Target, an HMA domain-containing protein from Betaproteobacteria: MPETIFHIPTMRTQDDADAVMFELQDLPCVNQADVHLAEQTAWISHTAMIAPEDLAAALAEAGYEARVQGA

Starting design, a minibinder of 74 residues: SPPLSPPVKALFREYLRRIRQHIEADRSVEGPLRELRRRLRDLGPSPAGVEPQVARMRRYAGYARQNVAAARAA

Co-folded model of the target and the binder:
């Protein structure tokens, strides 16, 4: 399973973390997402049919800039 | 799922908070979900429809419950 890790610097509160998780869990081809508020990161397990750029675009639509971590 | 309109996004952000508060208090989320259903109906027709949007929030509540349980265990 492809995995993507994002750093999301605008995710600062639990409300933000909830919104990020809500957006990621409903995307097509996403298997699992875990959001870590203290580190401002999101881990996503997904199929190859959705690219990290598409995941980032969905978060940007929700108001959260996401940067691939460890790239 | 289709993109949410701005009024629906604002409503969902409010109910994301309500859902988490209920989970943290060991309260049922069915009250907030019924209220969300009513609020969505009051907004009028939408491409996603009322019941699929409530179902999406219920799925979120399931994930949120797991996350709260995991955080308490750590």
């Amino acid at each position: 399973m492809p995995e993507t890790i994002f750093h999301i610097p605008t995710m600062r509160t639990q409300d933000d973390a909830d919104a990020v998780m809500f957006e990621l869990q409903d995307l097509p081809c996403v298997n699992q997402a875990d959001v870590h508020l203290a580190e401002q990161t999101a881990w996503i397990s997904h199929t190859a049919m959705i690219a990290p750029e598409d995941l980032a675009a969905a978060l940007a639509e929700a108001g959260y800039e996401a940067r691939v971590q460890g790239a | 799922s289709p993109p949410l309109s701005p009024p629906v996004k604002a409503l969902f952000r409010e109910y994301l908070r309500r859902i988490r508060q209920h989970i943290e208090a060991d309260r049922s989320v069915e009250g907030p979900l019924r209220e969300l259903r009513r609020r969505l109906r009051d907004l009028g027709p939408s491409p996603a429809g009322v019941e699929p949007q409530v179902a999406r929030m219920r799925r979120y509540a399931g994930y949120a419950r797991q996350n709260v349980a995991a955080a308490r265990a750590a």

The site was a largely helical, acidic face of the target, where Asp15, Asp16, Asp18, Glu23 and Asp26 accompanied a nonpolar patch formed by Ala19, Met21 and Phe22. The binder met this face mainly with its first and third helices. All structures and effects described here were computed, and none was confirmed by experiment.

The first mutant, Leu16Met, was less likely to bind than the starting design, by the model. Leu16, in the binder's first helix, had rested against the target's Asp18, Ala19 and Phe22. With methionine the complex could not be placed reliably, so the reason is uncertain, but a flexible, unbranched chain may have filled this space less well.

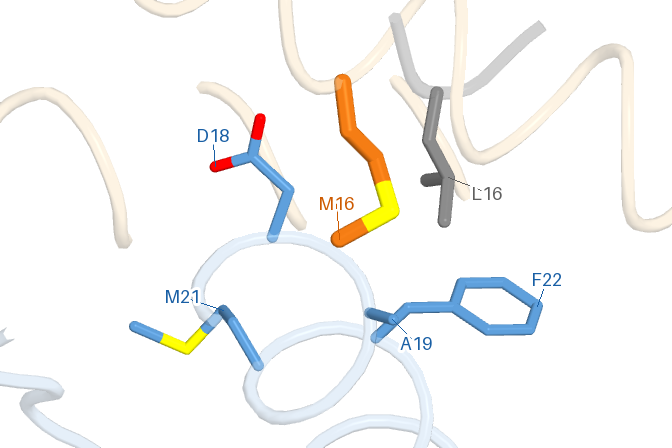
Leu16Met beside the target's Asp18, Ala19, Met21 and Phe22, with the old side chain gray, the new one orange and target residues blue. Here and below, any dashes link polar atoms that lie close in one sampled model; a bond that most other predictions lack is treated as absent in the text.

Arg20His, a turn further along the same helix, was predicted to impair binding. The arginine had lain against the target's Gln14 and Asp18 and formed a salt bridge with the latter. Histidine, shorter and mostly neutral, probably could not replace that pairing, although the mutant's position on the target was unclear.

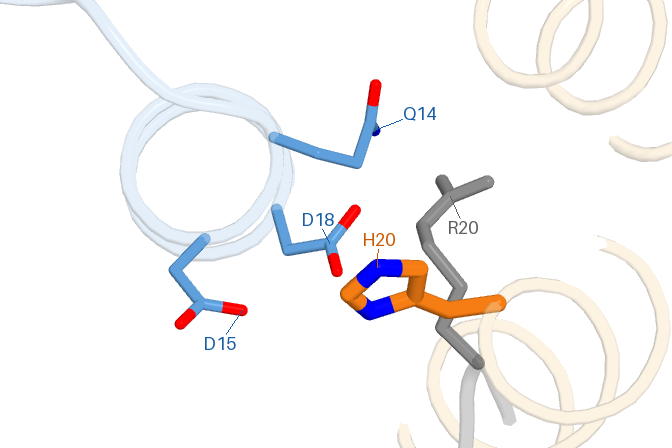
Arg20His with the target's Gln14, Asp15 and Asp18.

In the third helix, Ala64Ser gave a predicted loss. Ala64 had only grazed the target's Met21, and no dependable arrangement emerged with serine. So light a contact explains little, though serine's polarity and weaker preference for helices could have contributed.

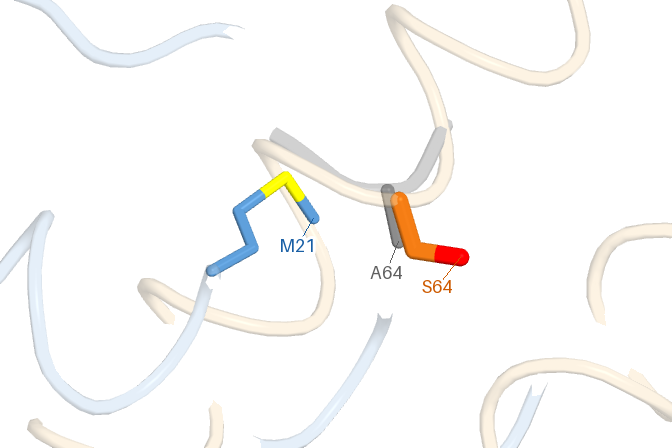
Ala64Ser near the target's Met21, with the mutant laid onto the earlier design's pose.

Arg20Leu was predicted to be very harmful. Leucine suits a helix and offers a nonpolar surface, but it cannot reproduce arginine's salt bridge to the target's Asp18. The model found no convincing placement for this mutant. As with histidine, the likely shortfall was in charge and reach.

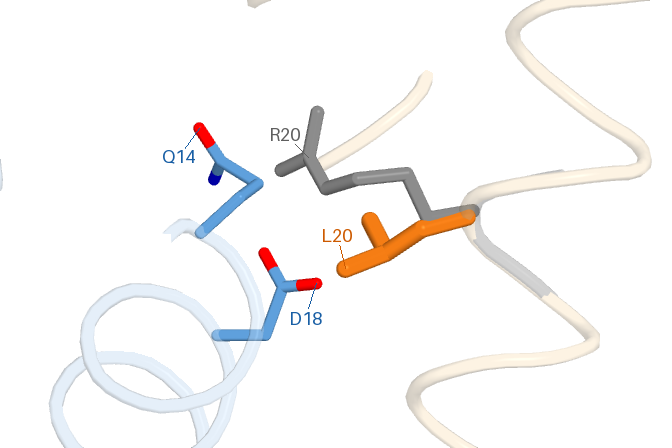
Arg20Leu superimposed on the earlier pose, beside the target's Gln14 and Asp18.

With Ser1Lys, at the binder's amino terminus, predicted binding was essentially unchanged. Serine had made a hydrogen bond to the target's Asp26, whereas lysine found no lasting partner. A bond from a presumably mobile chain end seemed to be worth little, and the swap was not kept.

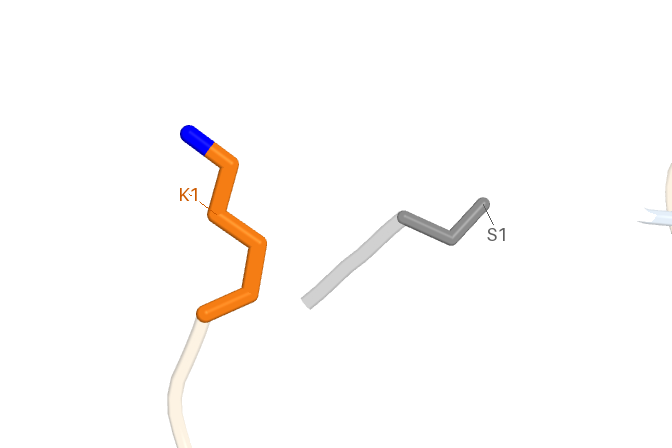
Ser1Lys, with the old binder laid onto the new pose and no target residue close enough to draw.

Lys9Ile, in the first helix, reduced predicted binding. The lysine had donated a hydrogen bond to the backbone of the target's Glu61, which an isoleucine side chain cannot do. That may account for the loss, but the new complex was too uncertain to show it.

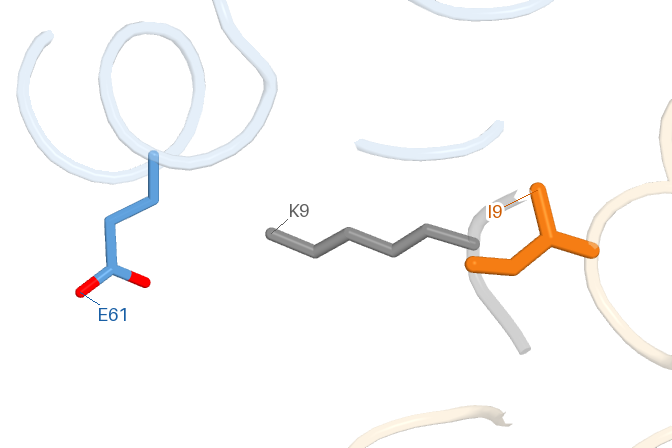
Lys9Ile and the target's Glu61.

The Arg17Asn mutant was far less likely to bind, by the model. From the first helix, Arg17 had formed a salt bridge with the target's Asp15. The mutant had no well-defined binding mode, and its short, neutral amide was presumably a poor substitute for a long cation facing an acid.

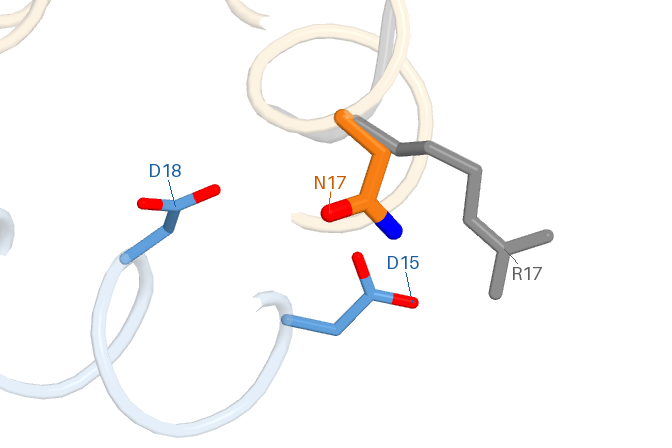
Arg17Asn overlaid on the earlier pose, with the target's Asp15 and Asp18.

Leu4Ile, in the binder's opening loop, was predicted to be harmless but offered no advantage. Leucine had just brushed the target's Phe22, and isoleucine made no persistent contact, suggesting that this touch was dispensable. The starting sequence remained the best design so far.

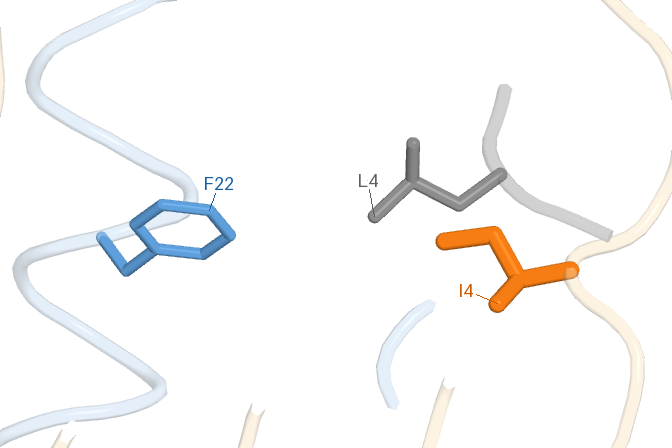
Leu4Ile and the target's Phe22.

Pro52Tyr, in the third helix, brought a large predicted gain. Proline had made no regular contact with the target, while tyrosine lay against its Asp26 and formed a hydrogen bond to it. Further hydrogen bonds appeared along the binder's helix: Arg56 to the backbone of the target's Phe22, the Tyr60 backbone to its Gln25, and Tyr63 to its Asp34. Both the added contact and a better seating of the helix without proline may have helped. This mutant became the best design so far.

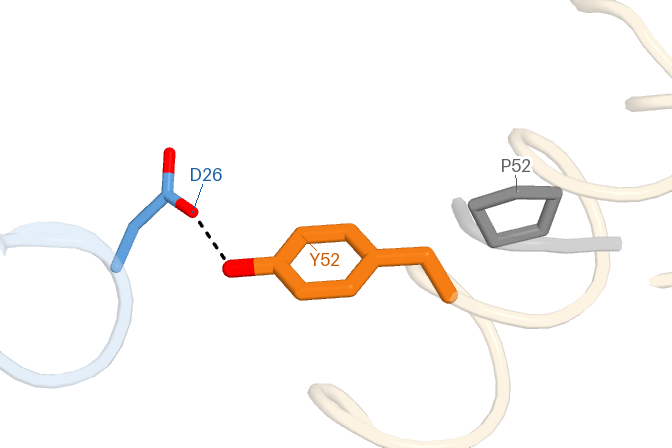
Pro52Tyr beside the target's Asp26.

On that background, Asp42Arg was predicted to be harmful. Neither residue at this position in the second helix engaged the target, yet the bond between the binder's Tyr60 backbone and the target's Gln25 disappeared. Direct contacts did not explain the result, but adding positive charge away from this acidic site brought no benefit here.

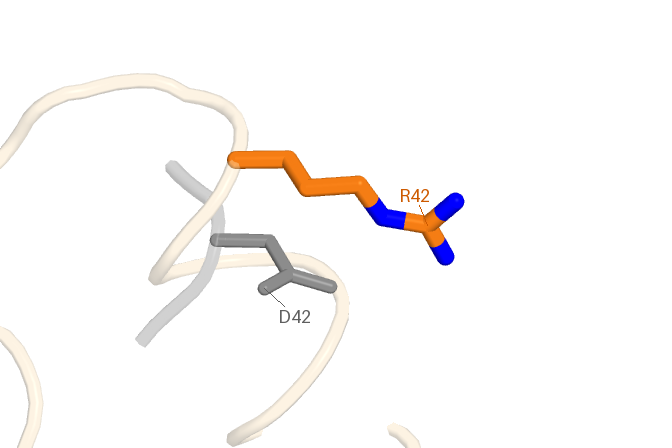
Asp42Arg, with no target residue near enough to be shown.

Arg59Tyr greatly reduced predicted binding. In the best design so far, this arginine of the third helix had leaned on the target's Gln25, and with tyrosine the binder could not be positioned with confidence. A rigid ring may have fitted poorly there, or the charge may have been missed near the target's Asp26.

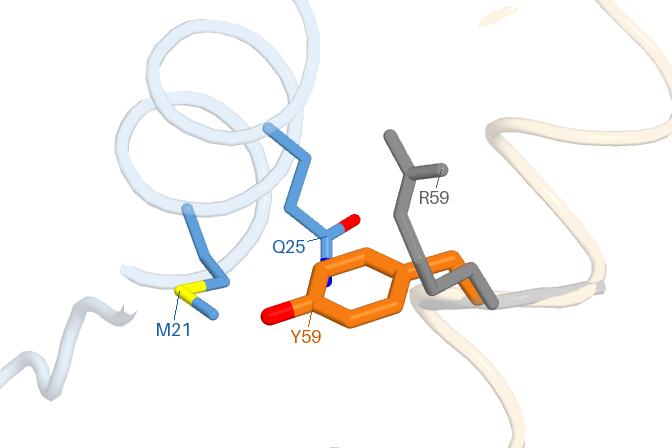
Arg59Tyr placed on the earlier pose, with the target's Met21 and Gln25.

Arg13Met, in the first helix, produced a large predicted loss. Arg13 had made both a salt bridge to the target's Asp16 and a hydrogen bond to its Tyr64. The mutant's contacts were unresolved, but methionine retains much of arginine's length, which pointed to the charged tip as the important part.

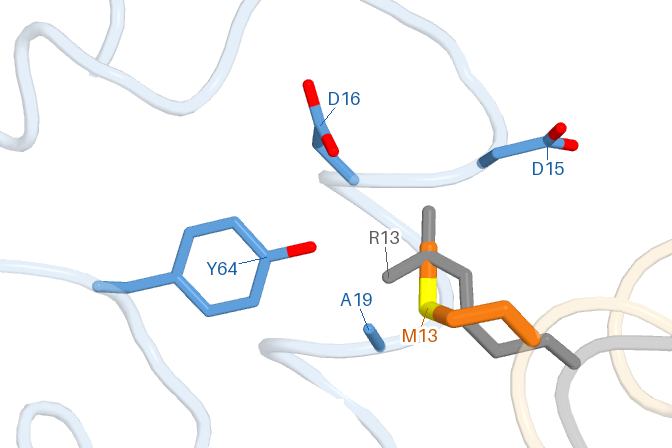
Arg13Met among the target's Asp15, Asp16, Ala19 and Tyr64.

Next door, Phe12Ile was predicted to improve binding greatly. Both side chains sat against the target's Phe22, so the contacts alone did not explain the difference. The smaller, branched isoleucine may have fitted the target's ring more comfortably than a second ring did. The swap was carried forward with Pro52Tyr.

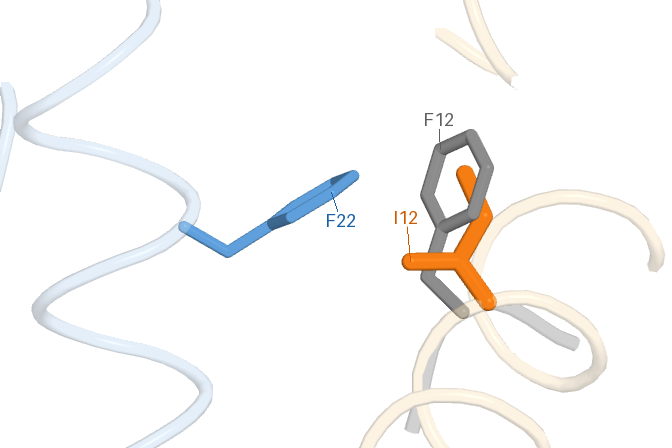
Phe12Ile beside the target's Phe22.

Tyr52His left predicted binding about the same. Histidine preserved the hydrogen bond to the target's Asp26 without tyrosine's packing against it, suggesting that the polar link mattered more than the size of the ring. Tyrosine stayed in the design.

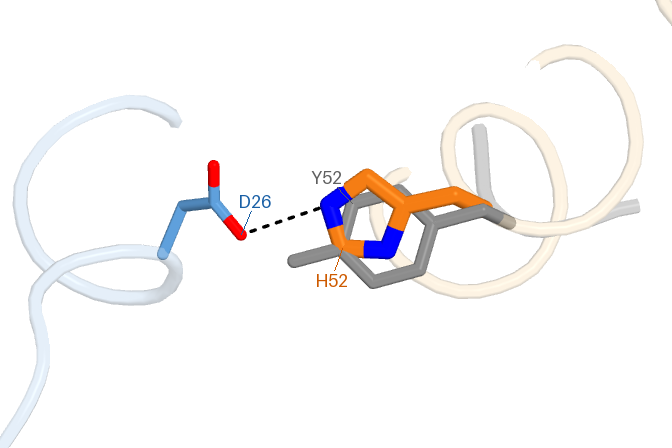
Tyr52His and the target's Asp26.

Tyr60Phe, in the third helix, was predicted to be helpful. Removing the hydroxyl cost a hydrogen bond to the target's Asp18, but the ring still rested on that residue and now also met its Met21, while the backbone bond to its Gln25 persisted. The hydroxyl's bond may not have repaid the cost of taking it out of water. This swap joined the best design so far.

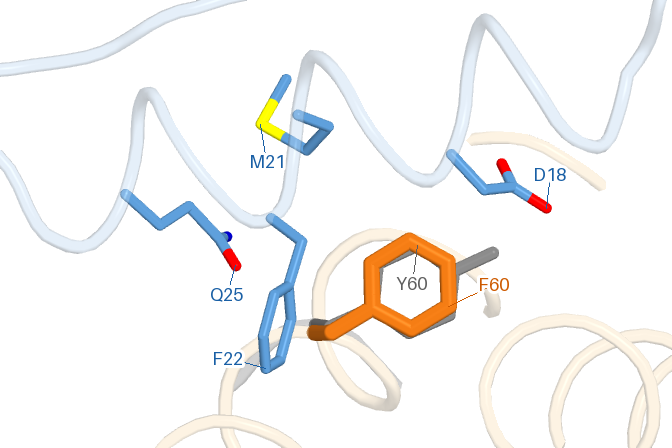
Tyr60Phe with the target's Asp18, Met21, Phe22 and Gln25.

Arg20Met made that design much less likely to bind, by the model. Methionine still touched the target's Asp18 but lost the salt bridge and the contact with its Gln14. In the binder's first helix, Lys9 gained a salt bridge to the target's Glu61 and a hydrogen bond to that residue's backbone, and Arg13 reached the target's Ala19. In the third, Tyr52 stopped packing against the target's Asp26, and Arg56 and Arg59 lost their bonds to the target backbone at Phe22 and Gln25. Taken with histidine and leucine, this suggested that position 20 needed a charge pair as well as packing.

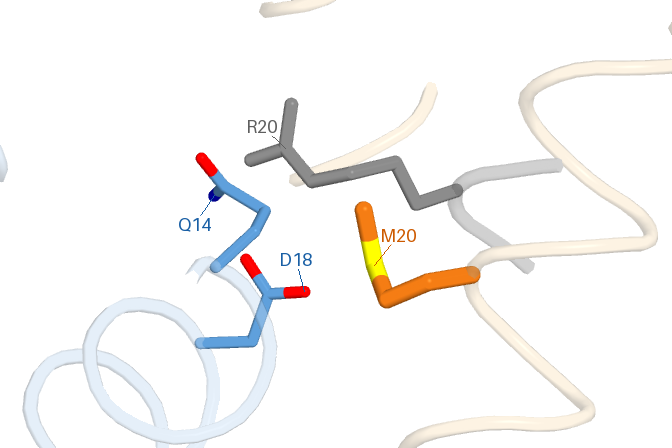
Arg20Met beside the target's Gln14 and Asp18.

Arg56Lys, in the third helix, was predicted to impair binding. Lysine still lay across the target's Phe22 and Asp26, but lacked arginine's salt bridges to Glu23 and Asp26 and its hydrogen bond to the Phe22 backbone. The binder's Tyr52 also let go of Asp26, while its Arg59 paired with that acid and gave up the target's Gln25 backbone. Charge alone was apparently insufficient, perhaps because arginine's broad guanidinium group can serve several partners at once. Arginine was retained.

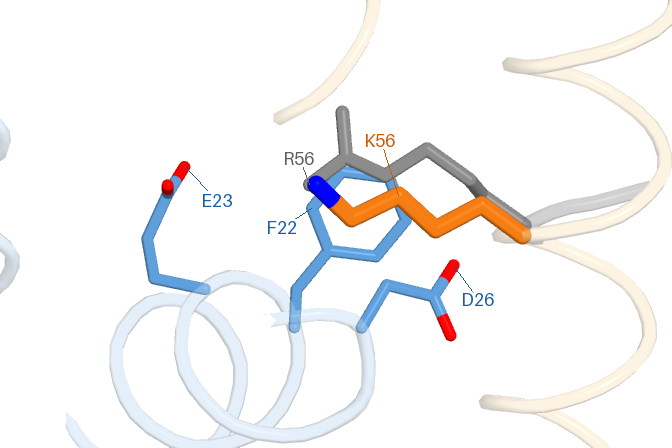
Arg56Lys with the target's Phe22, Glu23 and Asp26.

The best design overall was Phe12Ile/Pro52Tyr/Tyr60Phe, which had a confidently modelled interface and showed a large predicted gain over the start.

Final sequence: SPPLSPPVKALIREYLRRIRQHIEADRSVEGPLRELRRRLRDLGPSPAGVEYQVARMRRFAGYARQNVAAARAA

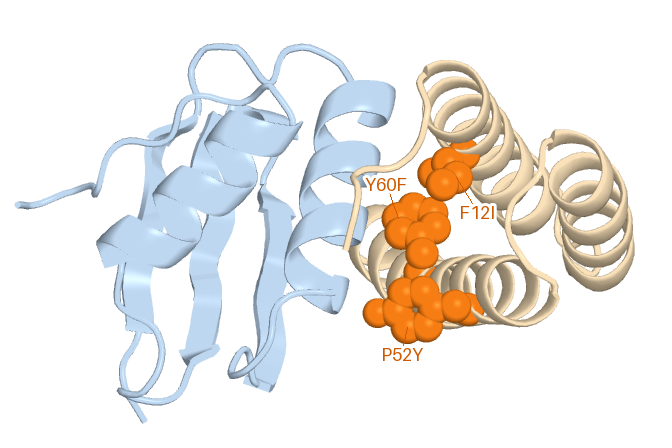
The final complex, with the target pale blue, the binder pale orange and side chains that differ from the start shown as orange spheres.

Against this target, the predictions favored a well-fitted nonpolar center bordered by arginines. The binder's Ile12, Leu16 and Met57 gathered around the target's Phe22, and its Phe60 covered the target's Asp18 and Met21. Branched aliphatic chains were preferred at positions 12 and 16, and a ring without a hydroxyl at 60. The binder's Arg13, Arg17 and Arg20 paired with the target's Asp16, Asp15 and Asp18 respectively, while its Arg56 spanned the target's Glu23 and Asp26. The third helix was further served by tyrosine or histidine at 52, bonding to the target's Asp26, and by arginine at 59, beside its Gln25. The binder's Tyr63 reached the target's Met21, Asp34 and Val35, though it was never varied.

Swaps in the opening loop made little difference. The predictions argued against replacing the interface arginines with neutral residues, or even with lysine at 56, and against isoleucine at 9, methionine at 16, serine at 64 and an arginine away from the site at 42.